The target was the plasmid stabilization system protein ParE from Aminicella lysinilytica, possibly a single domain of it. The site lay across two helices and a neighbouring strand, where hydrophobic side chains sat among charged ones. The binder was a 125-residue nanobody, numbered here sequentially along the chain rather than by an antibody scheme.

Target sequence: MGKCSISFASPAKDDIMQIRTYISNVLKNKKAARDTIDIIERAVMSLSEMPERGRKVLDEDIDAQGIRFIIAGNFVIFFRIDAESIIIIRILHNKRNWRELLQGDSKQVKE

Starting nanobody: QVQLVESGGGSVQAGGSLRLSCAASGQTSSIKVLGWFRQAPGKEREGVAALNKVRRDTYYADSVKGRFTVSLDNAKNTVYLQMNSLKPEDTALYYCAAARRFLRYSLDPDDYDYWGQGTQVTVSA

Predicted starting complex, target first:
């Protein structure tokens, strides 16, 4: 498989900004914000080398969309594999209701 | 280690153009982001433009949008800053910088690992 290209959906870019801003500005810990972002980045890069390590989401609607996940510290990285591209969908704290958030992010949701 | 060498600075009249170059050498495969910063006398260093090789995005300070363009010759590991419609306020020492991280903020100097020595740009009225 070699190296897969990585791209970020707009909601995932927003997720990264919100994580950084919350830790840096609300929790007032710039170092922790940087460390957290570095952990997420390392996990994202691991998918470039071995995208199949992502797990299926045990939910019929989400699995039907081809969404898989990996863990990065206290965060879950949701992604899709499209040919030789990896598309990062969302990056969410593991304690959030990610099932609802993933359903709400689809631009193609018929409702 | 990465070494960065800027060139192309100089003096120009307002409205003119300059093209800065920054050649990267050393462990260049580790570079994920290349950026341009500037510092005018008595002011803090500020981000100007950046090119993220992983996300394939470019970023610009509001003060230079539409006038400056960052680009990369990947084969030569050389990043360029095309500066058009120059104003006296663009007068500054311009630095090239490189980062090994790609998810941090691209115009924050604290997120860059390697720095060039700088090249002077002077824009006269």
């Amino acid at each position: 498989m070699g190296k897969c290209s990585i791209s970020f959906a707009s909601p995932a870019k927003d997720d990264i900004m919100q994580i950084r801003t919350y830790i840096s500005n609300v929790l007032k810990n710039k170092k922790a914000a940087r460390d957290t972002i570095d952990i997420i980045e390392r996990a994202v890069m691991s998918l470039s080398e071995m995208p199949e390590r992502g797990r299926k989401v045990l939910d019929e609607d989400i699995d039907a969309q081809g969404i898989r996940f990996i863990i990065a510290g206290n965060f879950v990285i949701f992604f899709r594999i499209d040919a030789e591209s990896i598309i990062i969908i969302r990056i969410l704290h593991n304690k959030r209701n990610w099932r609802e958030l993933l359903q709400g992010d689809s631009k193609q949701v018929k409702e | 280690q990465v070494q960065l060498v800027e060139s192309g600075g100089g003096s120009v009249q307002a409205g003119g153009s300059l093209r800065l170059s920054c050649a990267a050498s050393g462990q260049t495969s580790s570079i994920k982001v290349l950026g341009w910063f500037r510092q005018a006398p008595g002011k803090e260093r500020e981000g100007v433009a950046a090119l993220n090789k992983v996300r394939r995005d470019t970023y610009y300070a509001d003060s230079v949008k539409g006038r400056f363009t960052v680009s990369l010759d990947n084969a030569k590991n050389t990043v360029y800053l095309q500066m058009n419609s120059l104003k006296p306020e663009d007068t500054a020492l311009y630095y090239c910088a490189a980062a090994r991280r790609f998810l941090r903020y691209s115009l924050d100097p604290d997120d860059y690992d390697y720095w060039g020595q700088g090249t002077q740009v002077t824009v006269s009225a």

However plausible they look, all the structures and binding effects below were computed, not measured.

In the starting design, CDR3 made most of the contacts. Its F102 lay against target F8, E41 and M45, while L103 nestled among target F8, I16, I37, I40 and E41. Both also hydrogen-bonded to E41 through the backbone. Binder R101 and R104 formed salt bridges with target D38, Y105 rested against target R20, and D111 paired with target R34. From CDR2, R55 reached target F8 and K13.

The first variant was D57W+F102W, which, per the model, severely impaired recognition of the target. Binder D57 in CDR2 had only grazed target K13, whereas F102 had been well seated against target F8 and M45. With both tryptophans present, the nanobody could not be placed with confidence. Crowding by the larger ring at 102 was a plausible cause, but the two substitutions could not be separated.

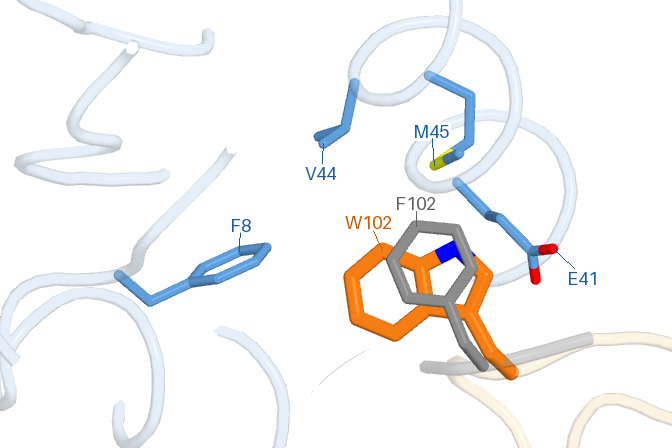
F102W beside target F8, E41, V44 and M45, with the old side chain in gray, the new one in orange and target residues in blue. Dashes in these pictures mark polar contacts in a single prediction; the text goes by what most predictions agree on, which may be fewer bonds.

For S106P, the computed verdict was strongly detrimental. This CDR3 serine had no consistent contact with the target, yet the variant had no reliable binding mode. Proline restricts the backbone and removes an amide hydrogen, so it may have distorted the loop that presented the contacting residues just before it.

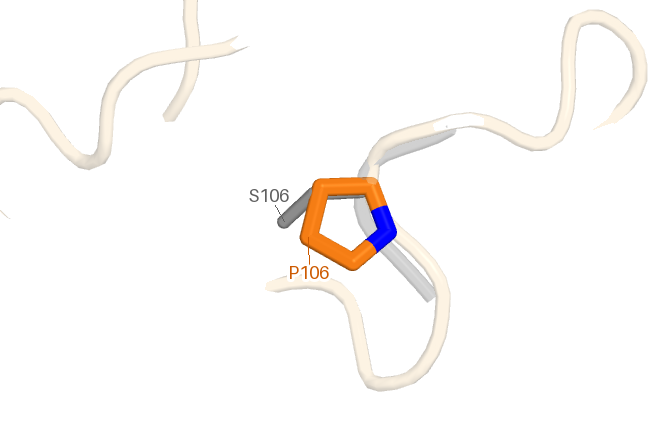
S106P laid onto the earlier design's pose, with no target residue near enough to be drawn.

Introduced alone, F102H gave a badly compromised predicted affinity. The phenylalanine had touched target F8, E41 and M45, and with histidine no dependable complex emerged. Histidine kept a flat ring, but a smaller and more polar one, probably a poor partner for the greasy surfaces of F8 and M45.

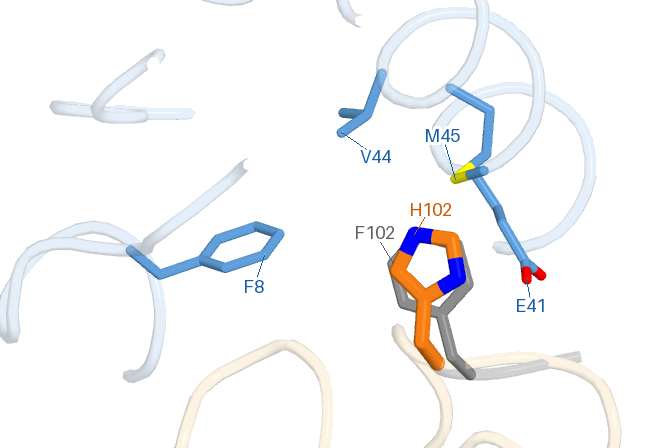
F102H with target F8, E41, V44 and M45.

After Y105D+D108E, both in CDR3, predicted binding improved, and this became the best design so far. Binder D105 lay against target R20 as the tyrosine had, position 108 stayed clear of the target, and binder L103 gained a backbone hydrogen bond to R20. A negative charge beside that arginine may have helped, although no salt bridge appeared and neither substitution was tested alone. Both were carried forward.

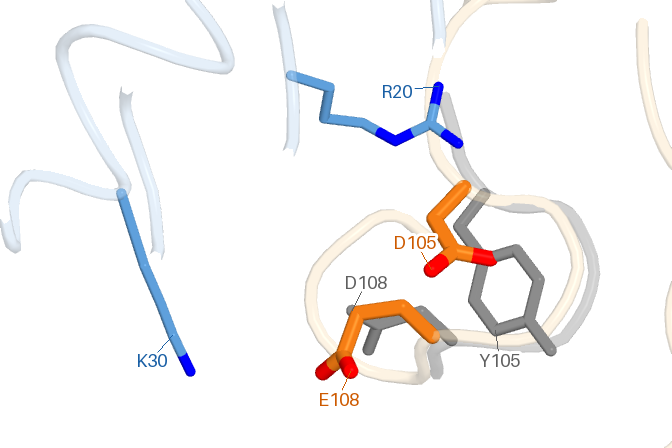
Y105D+D108E with target R20 and K30.

On that background, R104M made modelled binding much weaker. The CDR3 arginine had lain along target R34, despite their like charges, and formed a salt bridge with target D38. Methionine did neither and merely brushed target R20. Binder D111 picked up a salt bridge with R20, but binder L103 lost its hydrogen bond there. A long, flexible side chain was apparently not enough without the charged tip.

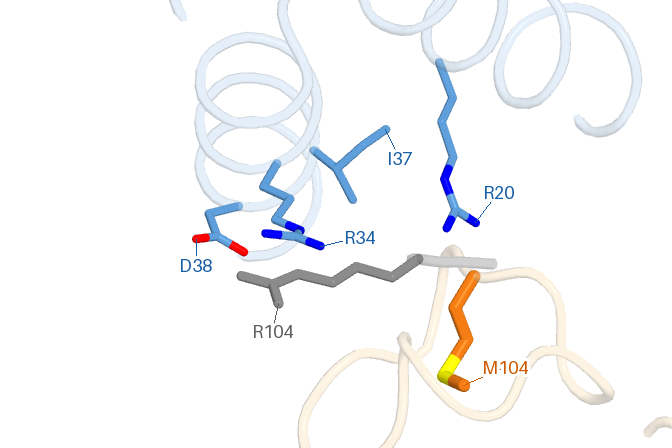
R104M with target R20, R34, I37 and D38.

R104Q+D110S, according to the model, greatly impaired recognition compared with the best design so far. Binder Q104 touched target I37 and hydrogen-bonded to D38, but could not form a salt bridge. Further along CDR3, D110 had been paired with target R34 in this background, and serine hardly reached it. Binder R101 also ended up near the like-charged R34. With charge pairing lost at both positions, neither substitution could take the blame alone.

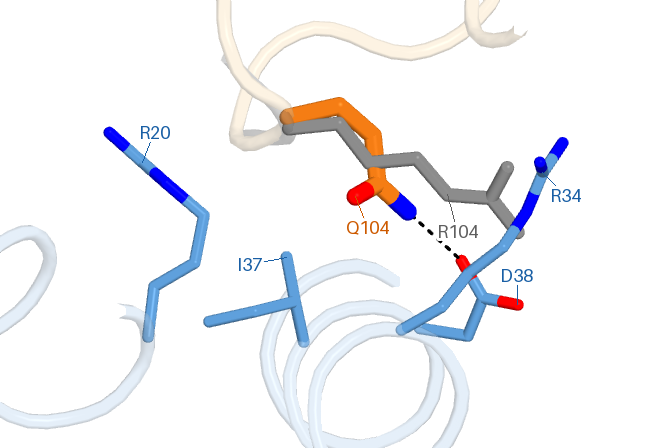
R104Q with target R20, R34, I37 and D38.

The predicted effect of F102R was highly detrimental. The ring's contacts with target F8, E41 and M45 gave way to a complex too uncertain to interpret. Arginine might seem a natural partner for E41, but it also brought a charge up to F8 and M45. As with histidine, the likely problem was polarity in a spot suited to a hydrophobic ring.

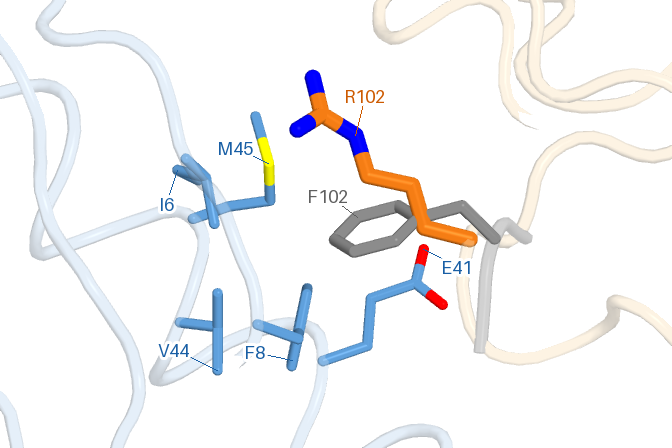
R102 of the F102R variant laid onto the earlier design's pose, with target I6, F8, E41, V44 and M45.

With D57F+R100D in the binder, computed affinity fell steeply. In the best design so far, D57 formed a salt bridge with target K13, and R100 in CDR3 made glancing contact with target E41. The variant yielded no trustworthy pose. Removing the partner for K13 and putting an acid near E41 could each have hurt, and this pair did not show which mattered more.

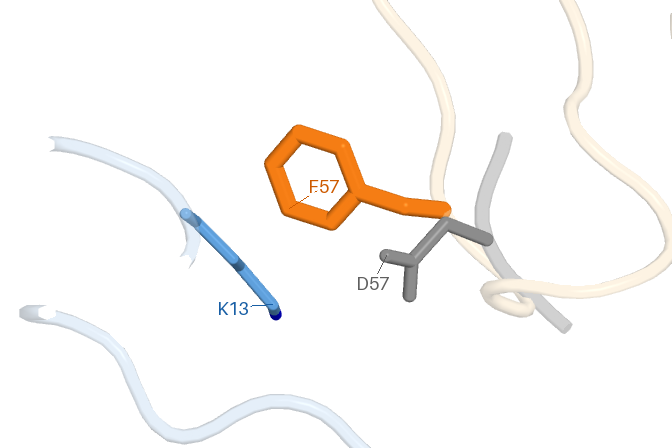
D57F with target K13.

F102H came up again, now on top of Y105D+D108E, and predicted binding deteriorated sharply. The phenylalanine had still been lying against target F8, E41 and M45, and histidine once more left the docking unresolved. Getting the same answer in two backgrounds strengthened the case for a nonpolar ring here.

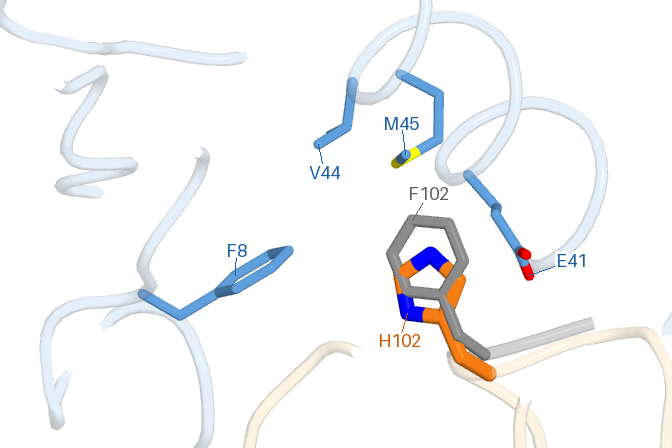
F102H shown against target F8, E41, V44 and M45.

L103A made binding far weaker in the model. The leucine had filled the space between target F8, I16, I40 and E41, with backbone hydrogen bonds to R20 and E41. Alanine could in principle make the same backbone bonds, yet no convincing complex was found. That suggested the side chain's hydrophobic bulk was needed to seat this part of CDR3.

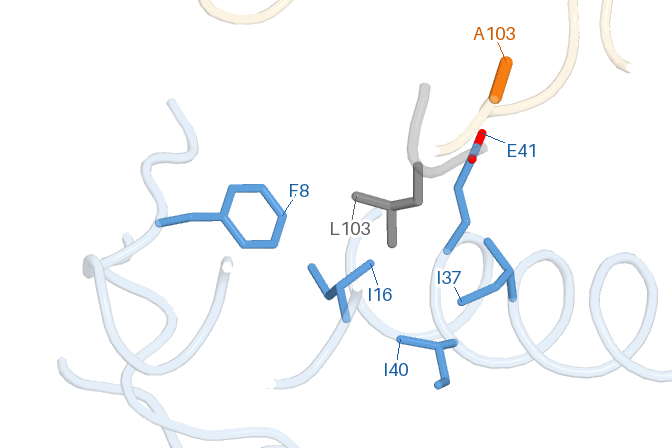
L103A laid onto the earlier design's pose, with target F8, I16, I37, I40 and E41.

Per the model, R101Y impaired recognition. Tyrosine kept the CDR3 arginine's contact with target D38 and E41 and removed a positive charge near target R42, but gave up the salt bridge with D38. Binder D110 gained a backbone hydrogen bond to target R34, while binder R55 lost touch with target F8, and L103 with target I40. The charge pair seemed worth more than relief from the nearby repulsion.

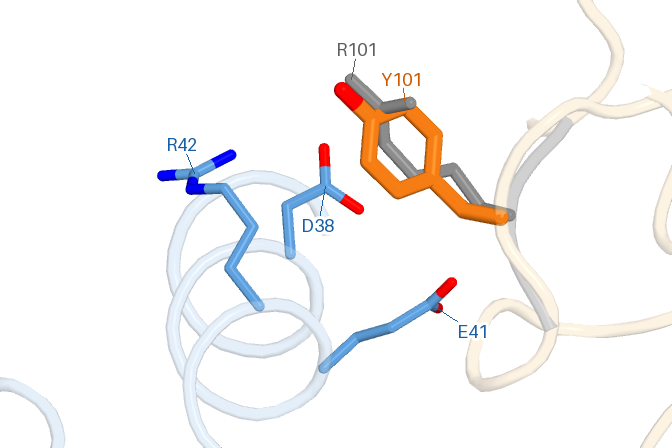
R101Y with target D38, E41 and R42.

L103F also drew a detrimental verdict from the calculation. Phenylalanine retained the leucine's contacts and backbone hydrogen bonds, and additionally reached target I37 and V44. The contacts therefore did not explain the loss. Perhaps the rigid ring fitted the hollow less comfortably than a branched chain, a reminder that touching more residues need not mean fitting better.

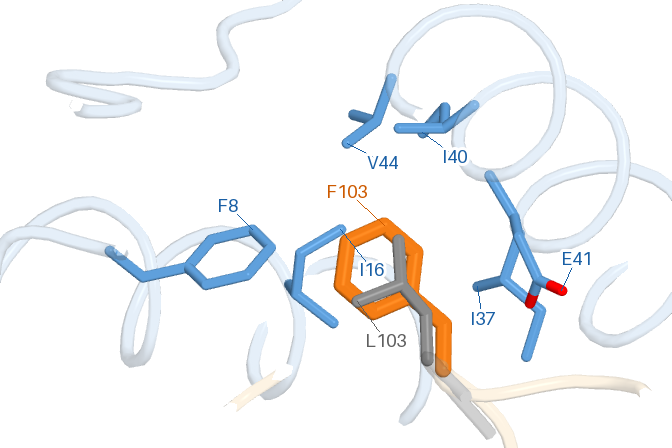
L103F with target F8, I16, I37, I40, E41 and V44.

Introducing R104L left the predicted affinity heavily compromised. Like methionine, leucine abandoned target R34 and D38 and only skimmed R20. Binder F102 gained contact with target V44 and binder D111 paired with R20, but the salt bridge from binder D57 to target K13 disappeared, as did the hydrogen bond from binder L103 to R20. Losing the link to D38 appeared to shift the interface well beyond position 104.

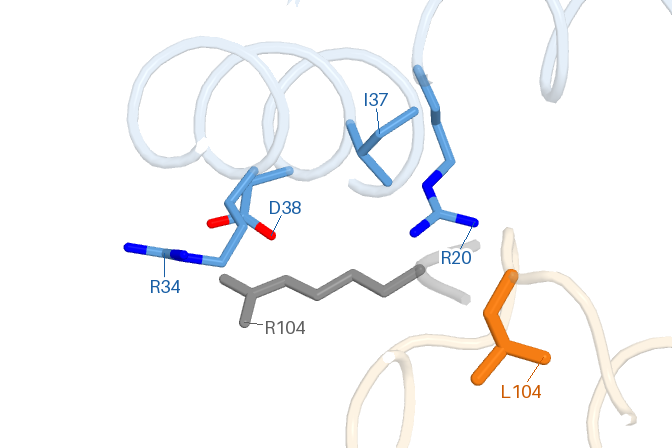
R104L with target R20, R34, I37 and D38.

Following R101N, modelled binding deteriorated drastically, and the nanobody no longer had a well-defined position on the target. Asparagine lacked both the arginine's charge for target D38 and its length for lying along D38 and E41. Tyrosine had at least preserved that surface contact, which may be why it cost less.

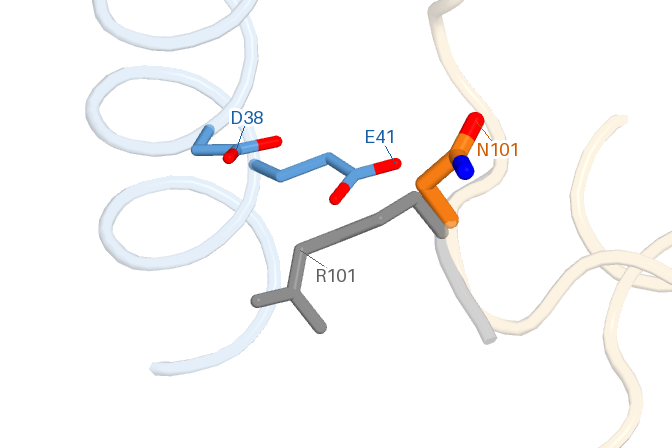
R101N with target D38 and E41.

R55L made predicted binding much stronger, and the variant became the best design so far. In CDR2, leucine kept the arginine's contact with target F8 and added a backbone hydrogen bond to target K13. A hydrophobic side chain suited the phenyl ring, and removing a positive charge probably let the loop settle beside the lysine, to which R55 had been uncomfortably close in the starting design. L55 was carried forward.

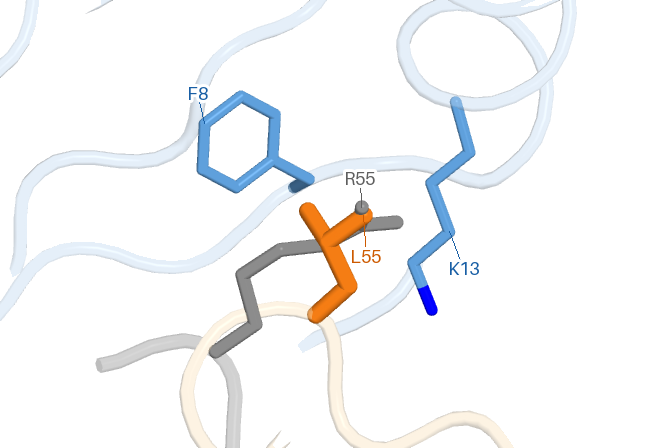
R55L with target F8 and K13.

Relative to that design, L55Y+R104W was predicted to impair recognition. Binder Y55 lay against target F8 and K13 but lost the backbone hydrogen bond. Binder W104 spread over target R34, I37 and D38, with a hydrogen bond to D38 replacing the salt bridge, and binder L103 gained contact with I37. The added surface apparently did not make up for the lost polar interactions, though the cost could not be divided between the substitutions.

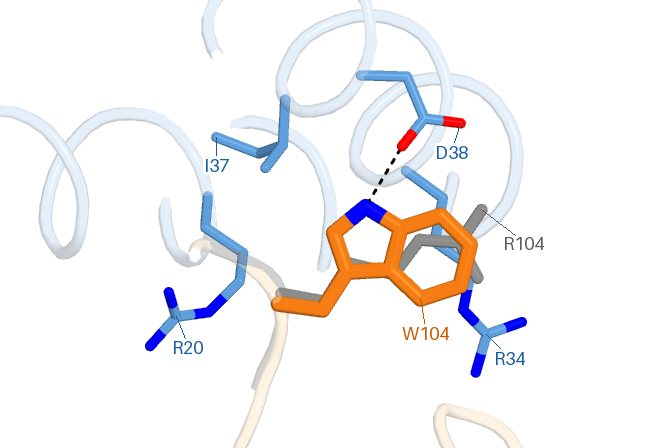
R104W with target R20, R34, I37 and D38.

The computed verdict on D110Y was beneficial, so it joined the best design so far. In the R55L background, binder D110 was only just in reach of target R34, so there was no longer a salt bridge to sacrifice. Tyrosine settled against that arginine. Aromatic rings pair well with an arginine's flat, charged head and its aliphatic stem, which could account for the gain.

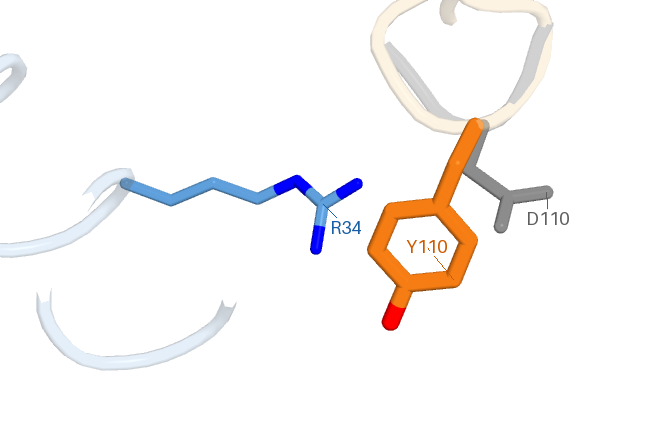
D110Y with target R34.

Placed in this binder on its own, D57F lowered the predicted affinity. The aspartate's salt bridge with target K13 vanished, phenylalanine found no lasting contact in exchange, and binder L103 lost its contact with target F8. This isolated a cost at position 57 and suggested that the acid helped hold CDR2 against the lysine.

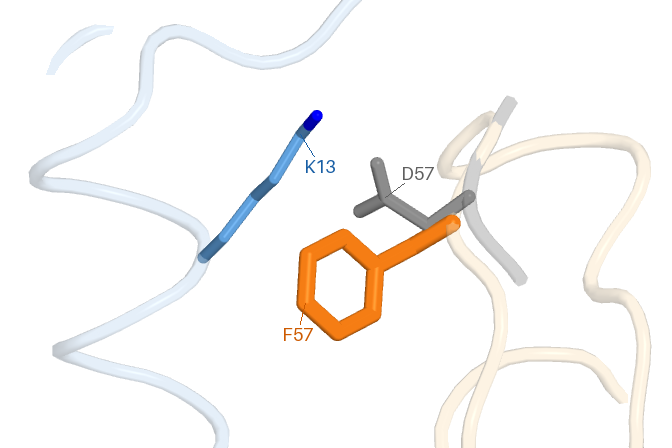
D57F next to target K13.

With R56Y+L103T, binding deteriorated severely in the model, and no credible pose remained. Binder R56 in CDR2 had only brushed target I6 and S7 on the strand, whereas L103 had been lodged among target F8, I16, I40 and E41. Given the alanine result, the small, polar threonine was the likelier culprit, but an effect of R56Y could not be excluded.

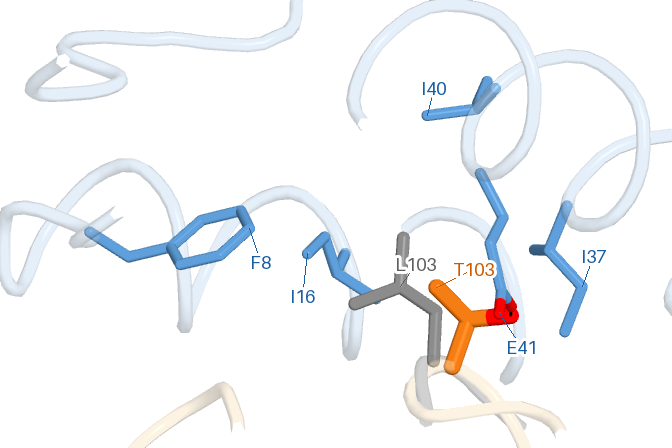
L103T with target F8, I16, I37, I40 and E41.

The best design overall carried R55L+Y105D+D108E+D110Y. It was predicted to bind far better than the starting nanobody, with a confidently modelled interface.

Final nanobody: QVQLVESGGGSVQAGGSLRLSCAASGQTSSIKVLGWFRQAPGKEREGVAALNKVLRDTYYADSVKGRFTVSLDNAKNTVYLQMNSLKPEDTALYYCAAARRFLRDSLEPYDYDYWGQGTQVTVSA

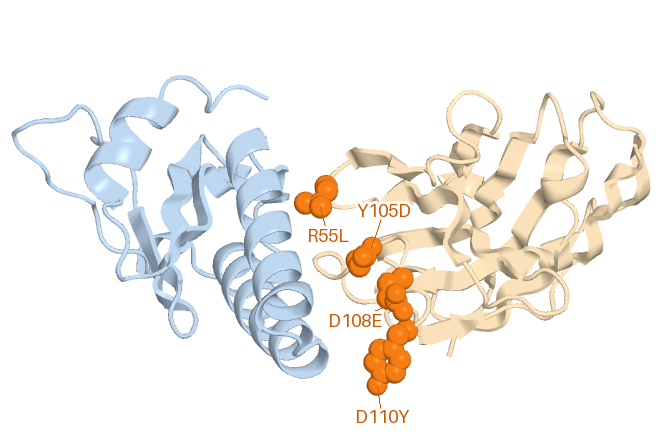
The whole final complex, with the target in pale blue, the binder in pale orange and the side chains that differ from the start as orange spheres.

For this target, the predictions favored a closely fitted hydrophobic centre in CDR3: phenylalanine at binder 102 against target F8 and M45, and leucine at 103 among target F8, I16 and I40, with backbone hydrogen bonds to E41 and R20. Around that centre they favored arginines at binder 101 and 104 for target D38, and aspartate at 57 for target K13. Leucine did much better than arginine at binder 55, beside target F8 and K13. Target R34 was best served by tyrosine at binder 110, alongside the salt bridge from D111, a position never varied. Binder D105, beside target R20, and E108 were supported only as a pair.

The things to avoid, by the same predictions, were polar or charged side chains at binder 102, shrinking or enlarging the leucine at 103, neutral replacements for the arginines at 101 and 104, an aromatic ring at 57, and proline at 106, even though that position made no steady contact with the target.